# Redesigning a minibinder against a Bacteroidota HTH-type transcriptional regulator

The target is an HTH-type transcriptional regulator from Bacteroidota.

Target sequence: MEFKEAKNKFVQTWGALGSQWGINKTMAQIHALLMVSHEPVSMEDIMEELQISRGNASMNLRALMDWGIVYKEFKAGERREFFTAEKDLDELAVKISRERSKREIKPALKVLKEVSTIKSDGTEAERHFVDQTTKLYDFVLKAYNVLDKITEYKDNWLTQLLMKFMK

Starting minibinder sequence: SELKRLAEAYVANHFQFIGLFKAFFTAALSGKQTPELLAKQDAAFKASNKEGKQLVEQMVEAMIREAAEDAEKSH

Predicted complex (target, then binder):
Amino acid sequence: MEFKEAKNKFVQTWGALGSQWGINKTMAQIHALLMVSHEPVSMEDIMEELQISRGNASMNLRALMDWGIVYKEFKAGERREFFTAEKDLDELAVKISRERSKREIKPALKVLKEVSTIKSDGTEAERHFVDQTTKLYDFVLKAYNVLDKITEYKDNWLTQLLMKFMK
Amino acid sequence: SELKRLAEAYVANHFQFIGLFKAFFTAALSGKQTPELLAKQDAAFKASNKEGKQLVEQMVEAMIREAAEDAEKSH
């Protein structure tokens, strides 16, 4: 199998699987292209290779950079933007698992918010419940907001967050 | 200890996902991916995602239940 054919197969395969955990197809295709590329890839080359608009490429590259799995690079003497992917599979896997966890926690925040905003001028038990669920919401929200800042805890960041809550 | 058990299961699910992800990329980048292997990996990813979501939901339910029980005891 030639390298070009193998590259295309990898891009399509990753696009199919990435959707299982919340990556849209184009986002996965851009990521796969960058993963198999030896050198940083320009915005223009991404657009040409995948046959997508600049707006589509830019939106998905921003999402990939927000996930921390794609980096923008500048080359001396070049005005074009260039992009690379995180090539360390351990780092990549941790960052993607972190993003999956964020998507799983967001609905939990919604539920905790809903139960914590029940207004009651009623019983002491009702006021205590609202107070306790508000504290739980605030704790989970803090955990959610610091996930982007936990870059040094490769294998234990989620455990550390959960253990802090359990104490 | 229900919440601790659920948290430990969620952590185990997290590491299982990392293993599945690394195996997928290793096979894909080394040219050893086959349709048969891909189908098995897809099923494993789906199961991992479903379990992770269910564990988070169960942890939230346990949190709310404990808050309600604490409210009754304090009353």

Every structure and binding effect described here is computed, not measured.

## Step 1: A68M and D70L

The A68M/D70L variant is one to drop, as it is predicted to bind worse than the starting design. Near the end of the binder's second helix, A68 rests against target F129, while D70 only grazes target H128. Neither replacement holds a steady contact. The alanine may fit where a longer side chain cannot, though the loss of the aspartate could also matter.

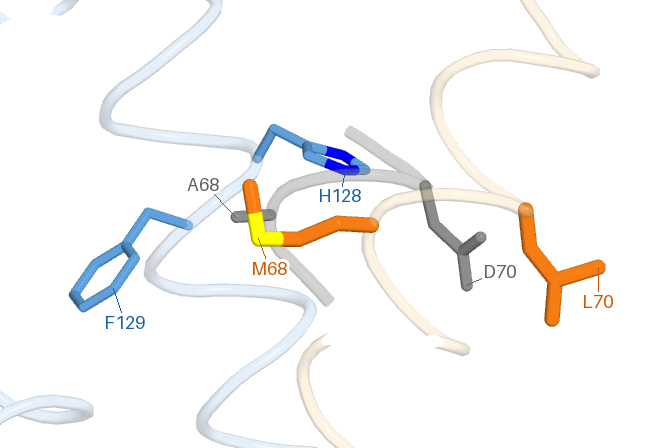
A68M and D70L beside target H128 and F129, with old side chains in gray, new ones in orange and target residues in blue. Only one of the repeated predictions is pictured each time, with dashes for its possible hydrogen bonds; the text counts only contacts that most of the models share.

## Step 2: K22R, M59A and V60E

Benchmarked against the working design, still the starting sequence, the K22R/M59A/V60E variant ranks far lower for predicted binding. Beforehand, binder K22 in the first helix forms a salt bridge with target D90. In the second helix, M59 has no stable partner and V60 meets target A108 and V111. The variant cannot be placed reliably on the target, so there are no new contacts to read. I suspect the cost of putting glutamate against a nonpolar patch, but that change is not isolated.

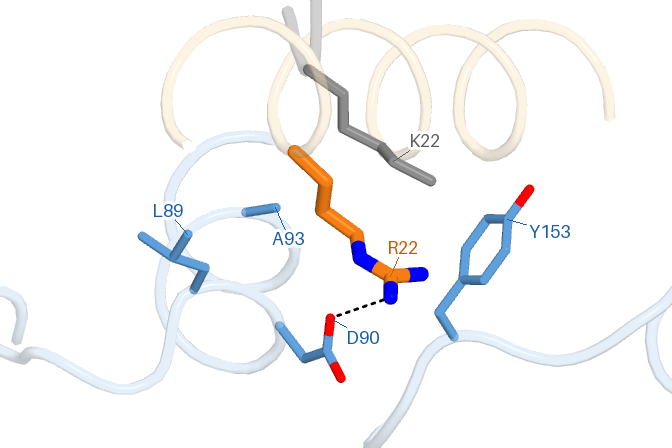
K22R with target L89, D90, A93 and Y153.

## Step 3: G52S and V60L

The G52S/V60L variant, modelled in complex with the target, is seemingly a stronger binder, and it becomes the working design. In the second helix, G52 merely skims target R100 and E104, whereas serine offers E104 a hydrogen bond. Binder L60 keeps valine's contacts with target A108 and V111 and reaches on to L112. Either could help, and replacing glycine may also steady the helix.

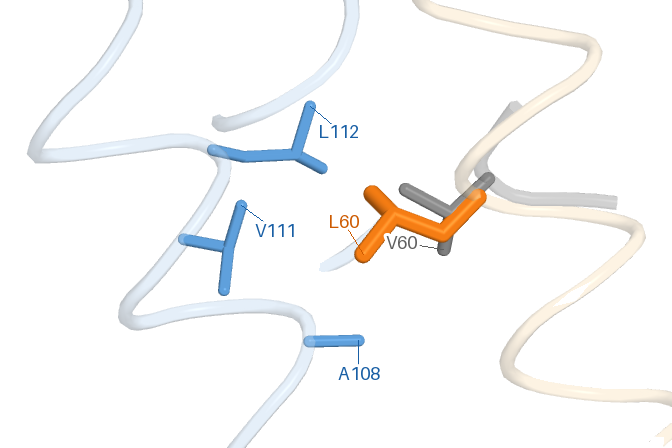
V60L against target A108, V111 and L112.

## Step 4: F25L and S48A

The F25L/S48A variant is dropped, with weaker predicted binding. Binder F25, late in the first helix, sits among target F10, W14, M35, L89 and L92, of which leucine retains only W14 and L89. On the second helix, alanine gives up the hydrogen bond from S48 to target R100. Thinner hydrophobic packing and the missing hydroxyl are both plausible costs.

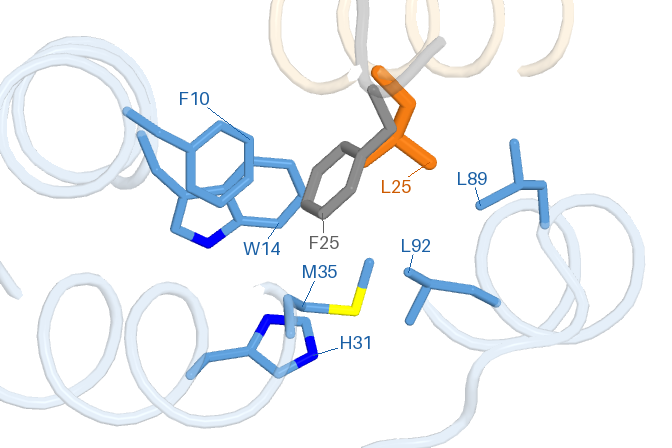
F25L among target F10, W14, H31, M35, L89 and L92.

## Step 5: K46T and N49W

Against the working design, the K46T/N49W variant ranks far lower for predicted binding. In the second helix, the long K46 side chain lies against target Q20, which threonine scarcely reaches. Tryptophan at binder position 49 finds target W21 but forfeits asparagine's hydrogen bond to target R100. The added aromatic contact apparently cannot make up for disturbing this polar stretch.

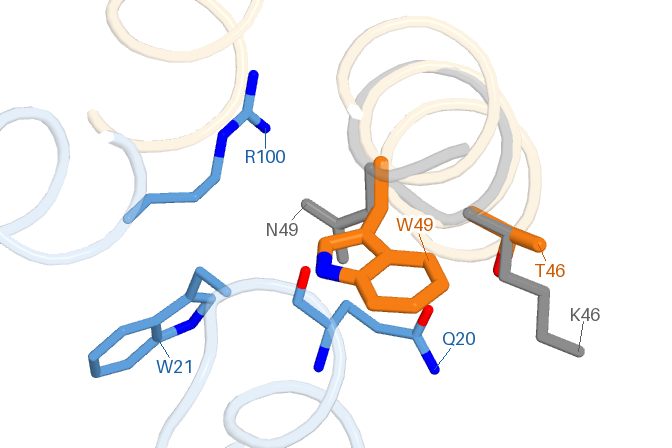
N49W and K46T near target Q20, W21 and R100.

## Step 6: K46N and I64M

Modelled with the target, the K46N/I64M variant appears to be a much weaker binder. Shortening binder K46 again leaves little contact with target Q20. Farther along that helix, I64 nestles against target L112 and F129, but methionine goes to V115 instead, and binder L60 loses target V111. Losing K46 is common to this step and the last, which makes it a suspect, although each time another change comes with it.

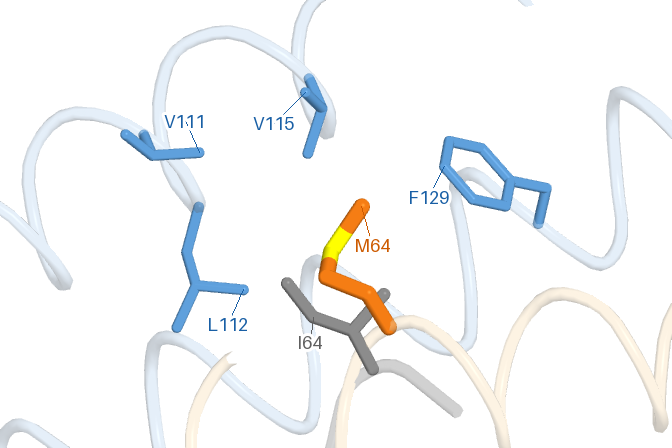
I64M with target V111, L112, V115 and F129.

## Step 7: K4V

The K4V variant is a drop, expected to bind the target worse. At the start of the first helix, lysine leans on target M163, while valine contacts K167. Binder L3 also loses target M166, and binder Y10 loses target L158. Valine is β-branched and a poor helix former, so it may unsettle how this end of the helix sits.

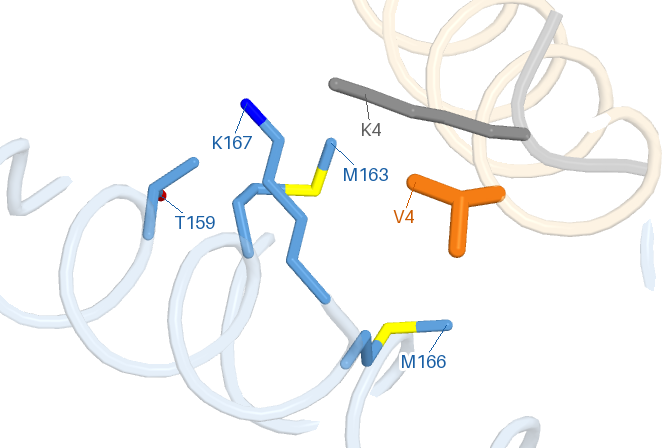
K4V beside target T159, M163, M166 and K167.

## Step 8: F21L

Benchmarked against the working design, the F21L variant ranks higher for predicted binding and is carried forward. In the first helix, F21 contacts target W14, W21, L92, A93 and I96, and leucine keeps W21, A93 and I96. Its neighbours adjust: binder F25 trades target F10 and M35 for I96, binder L29 gains target L89, and binder F45 gains target L17. My reading is that the smaller hydrophobe lets the surrounding side chains settle more comfortably, even though it touches less itself.

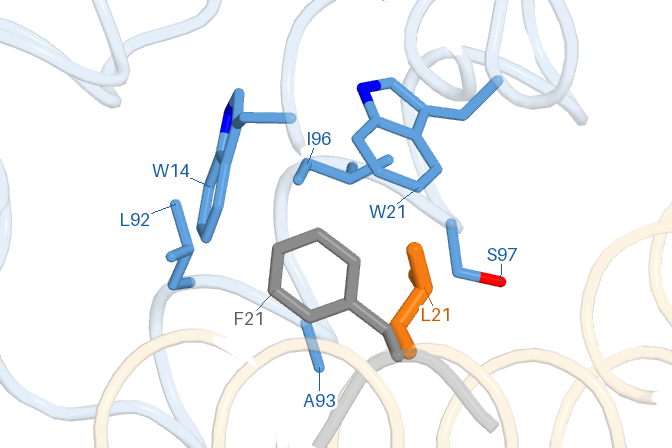
F21L among target W14, W21, L92, A93, I96 and S97.

## Step 9: H14Q, F17Y and E66M

The H14Q/F17Y/E66M variant looks like a stronger binder in the modelled complex, and all three changes join the working design. Midway along the first helix, H14 hydrogen-bonds to target S97, whereas glutamine bonds to target W157 and lies against Y153. Binder V11 and F15 gain contacts in that same region, with target W157 and K154 respectively.

Binder Y17 keeps target S97 and R100 while exchanging W21 for I96. Position 66, on the second helix, only brushes target M166 with either side chain. Closer engagement of the target's Y153 loop is an attractive explanation, but no single change can take the credit.

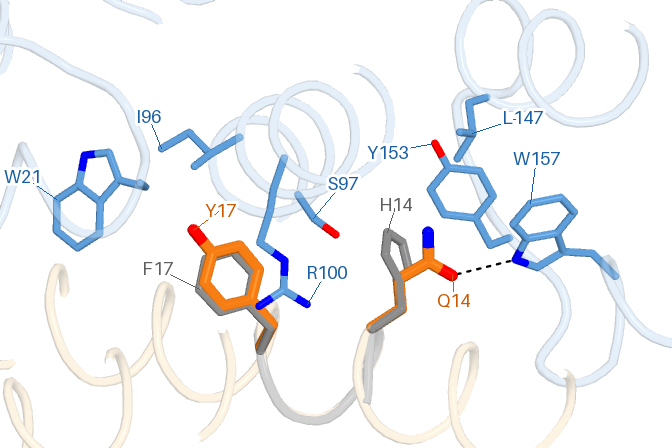
F17Y and H14Q with target W21, I96, S97, R100, Y153 and W157.

## Step 10: Y17F and I18V

The Y17F/I18V variant brings no real gain or loss in predicted binding, so the working design stands. Phenylalanine at binder position 17 keeps target I96, S97 and R100 and recovers W21. Next door, valine holds target A93 and V94 as isoleucine does, but touches Y153 in place of S97. Unless the changes offset each other, the tyrosine hydroxyl contributes little.

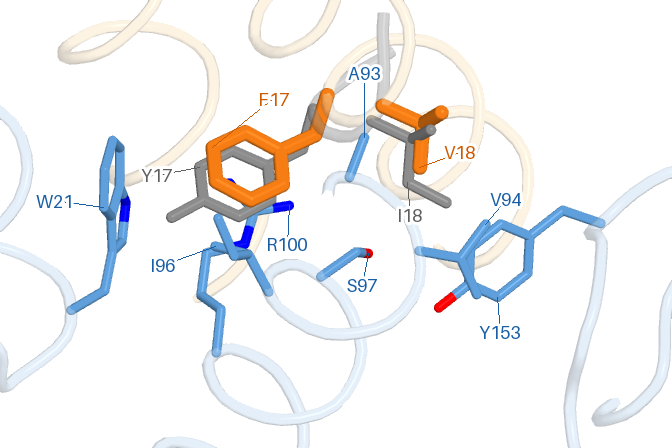
Y17F and I18V near target W21, A93, V94, I96, S97, R100 and Y153.

## Step 11: F45M

Compared with the working design, the F45M variant ranks about equally for predicted binding and is not adopted. From the second helix, methionine covers target L17 and Q20 just as phenylalanine does. This site seems content with a sizeable nonpolar side chain, aromatic or not.

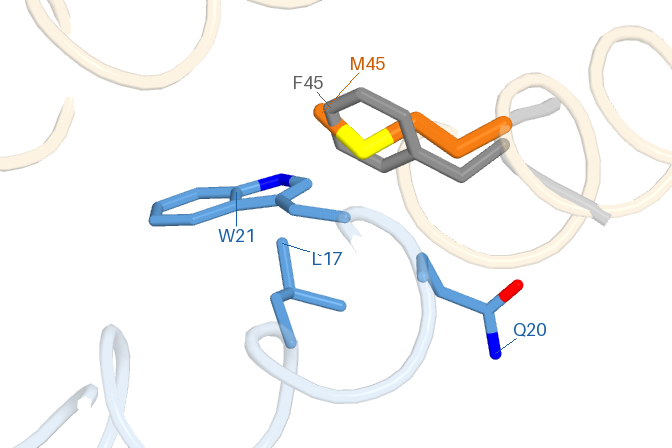
F45M beside target L17, Q20 and W21.

## Step 12: F15M and H75Q

The F15M/H75Q variant, modelled on the target, is seemingly no different as a binder and is set aside. In the first helix, F15 spans target loop residues Y153, K154 and D155, while methionine holds only Y153. At the binder's C terminus, histidine and glutamine both touch target A125. New contacts elsewhere, including a hydrogen bond from binder Q14 to target S101, may compensate for the reduced coverage of the loop.

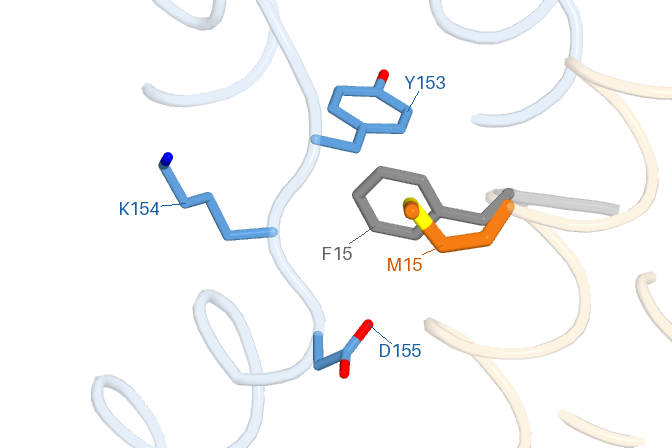
F15M against target Y153, K154 and D155.

## Step 13: Y17W and L60W

The Y17W/L60W variant is dropped, with far worse predicted binding. The local contacts do not explain this: binder W17 retains target I96, S97 and R100 and adds W21, and binder W60 still meets target A108, V111 and L112. Farther off, binder L3 loses target L162, and binder A7 and Y10 lose target L158. One or both bulky rings may shift the helices enough to loosen the binder's N-terminal end.

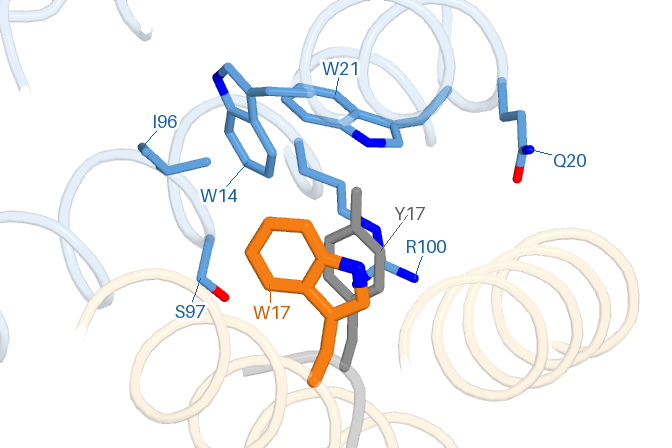
Y17W among target W14, Q20, W21, I96, S97 and R100.

## Step 14: T26V and G31I

Set against the working design, the T26V/G31I variant ranks far lower for predicted binding. Binder T26, late in the first helix, hardly reaches target L89, and G31, in the loop between the binder's helices, makes no lasting target contact. The variant yields no trustworthy bound arrangement. Glycine can adopt backbone angles that isoleucine strongly disfavors, so I suspect a disrupted turn.

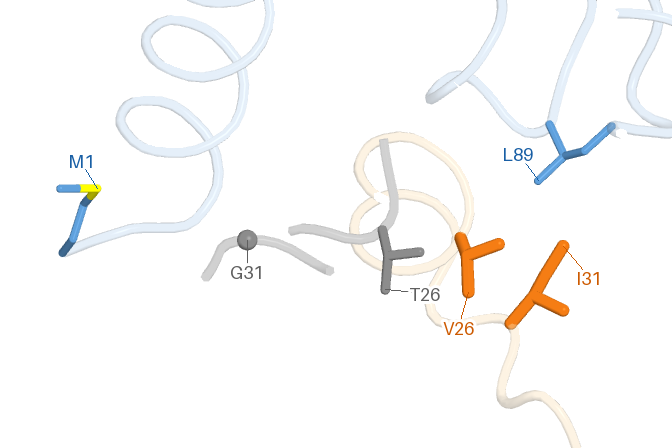
T26V and G31I with target M1 and L89.

## Step 15: K4S and L60V

In the modelled complex, the K4S/L60V variant seems to bind about as well as the working design, which stays unchanged. Binder position 4 now only skirts target T159 and L162, whether lysine or serine. Valine at binder position 60 keeps target A108 and L112 but lets go of V111. Tolerance of this reversal hints that G52S mattered in step 3, though the background differs and K4S could mask a cost.

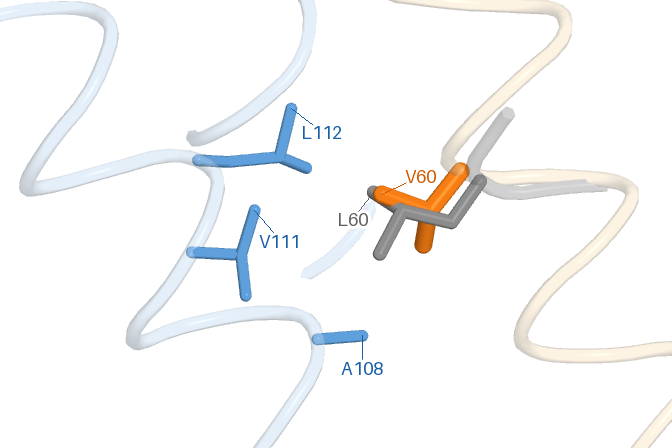
L60V against target A108, V111 and L112.

## Step 16: Q14H and I64Q

The Q14H/I64Q variant is one to drop, predicted to bind worse. Histidine at binder position 14 leaves target Y153 and W157, resuming its hydrogen bond to S97 and touching R98. Glutamine at binder position 64 replaces isoleucine's packing against target L112 and F129 with glancing contacts to V111, L112 and L136. Both the retreat from the loop and a polar amide facing a hydrophobic patch could contribute.

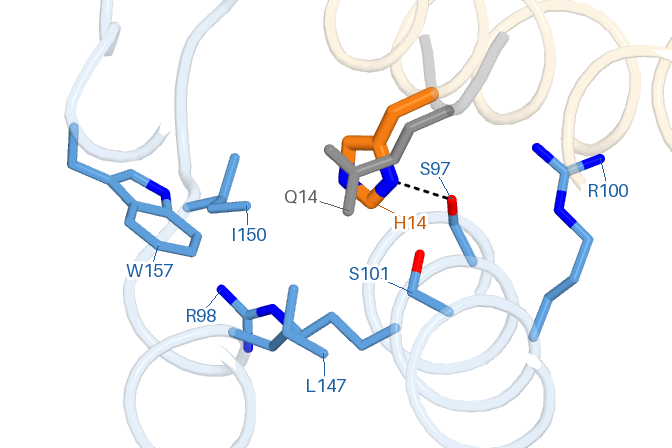
Q14H with target S97, R98, R100, S101, L147, I150 and W157.

## Step 17: T26M

Benchmarked against the working design, the T26M variant ranks about level for predicted binding and is not kept. Methionine, like threonine, makes only marginal contact with target L89, so the extra length appears to buy nothing. Tolerance here fits with G31I being the trouble in step 14, although valine at binder position 26 is untested alone.

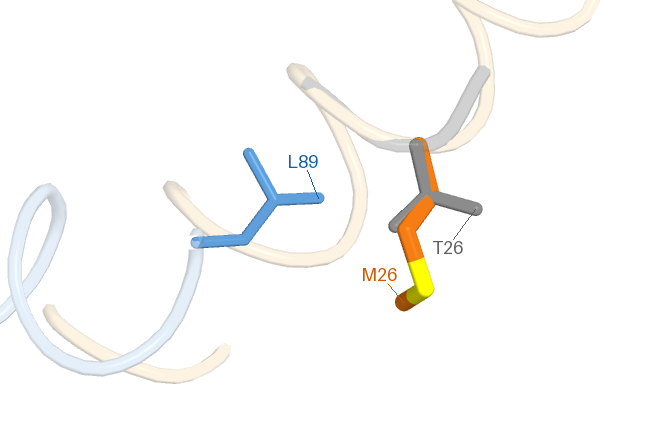
T26M beside target L89.

## The final design and what the target wants

The best design overall emerges from step 9 and carries H14Q, F17Y, F21L, G52S, V60L and E66M. Its predicted binding is far better than that of the starting design, and its interface is modelled with confidence.

Final sequence: SELKRLAEAYVANQFQYIGLLKAFFTAALSGKQTPELLAKQDAAFKASNKESKQLVEQMLEAMIRMAAEDAEKSH

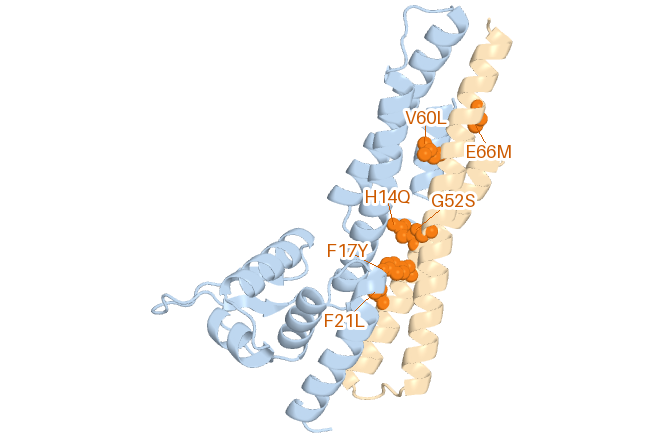
The whole final complex, with the target in pale blue, the binder in pale orange and side chains that differ from the start as orange spheres.

The predictions favor a first helix with well-sized hydrophobes facing target W14, W21, L89, A93 and I96. Leucine beats phenylalanine at binder position 21, the only gain traced to a single change, while position 25 appears to prefer its phenylalanine. Position 17 accepts tyrosine or phenylalanine, and position 18 isoleucine or valine. Glutamine at binder position 14, reaching target Y153 and W157, is on the better side of both comparisons with histidine, though never tested alone.

Along the second helix, they favor polar partners for polar target residues: binder K46 against target Q20, binder S48 and N49 bonding to target R100, and binder S52 bonding to target E104. Nonpolar side chains flank this stretch. Binder position 45 takes phenylalanine or methionine, and leucine or valine at 60, isoleucine at 64 and alanine at 68 suit the target surface formed by A108, L112 and F129.

The predictions argue against valine at binder position 4. With less certainty, because the changes come in combination, they also disfavor charged or polar residues at 60 and 64, methionine at 64 or 68, tryptophan at 17, 49 or 60, shortening K46, and putting a branched residue in place of the loop glycine at 31.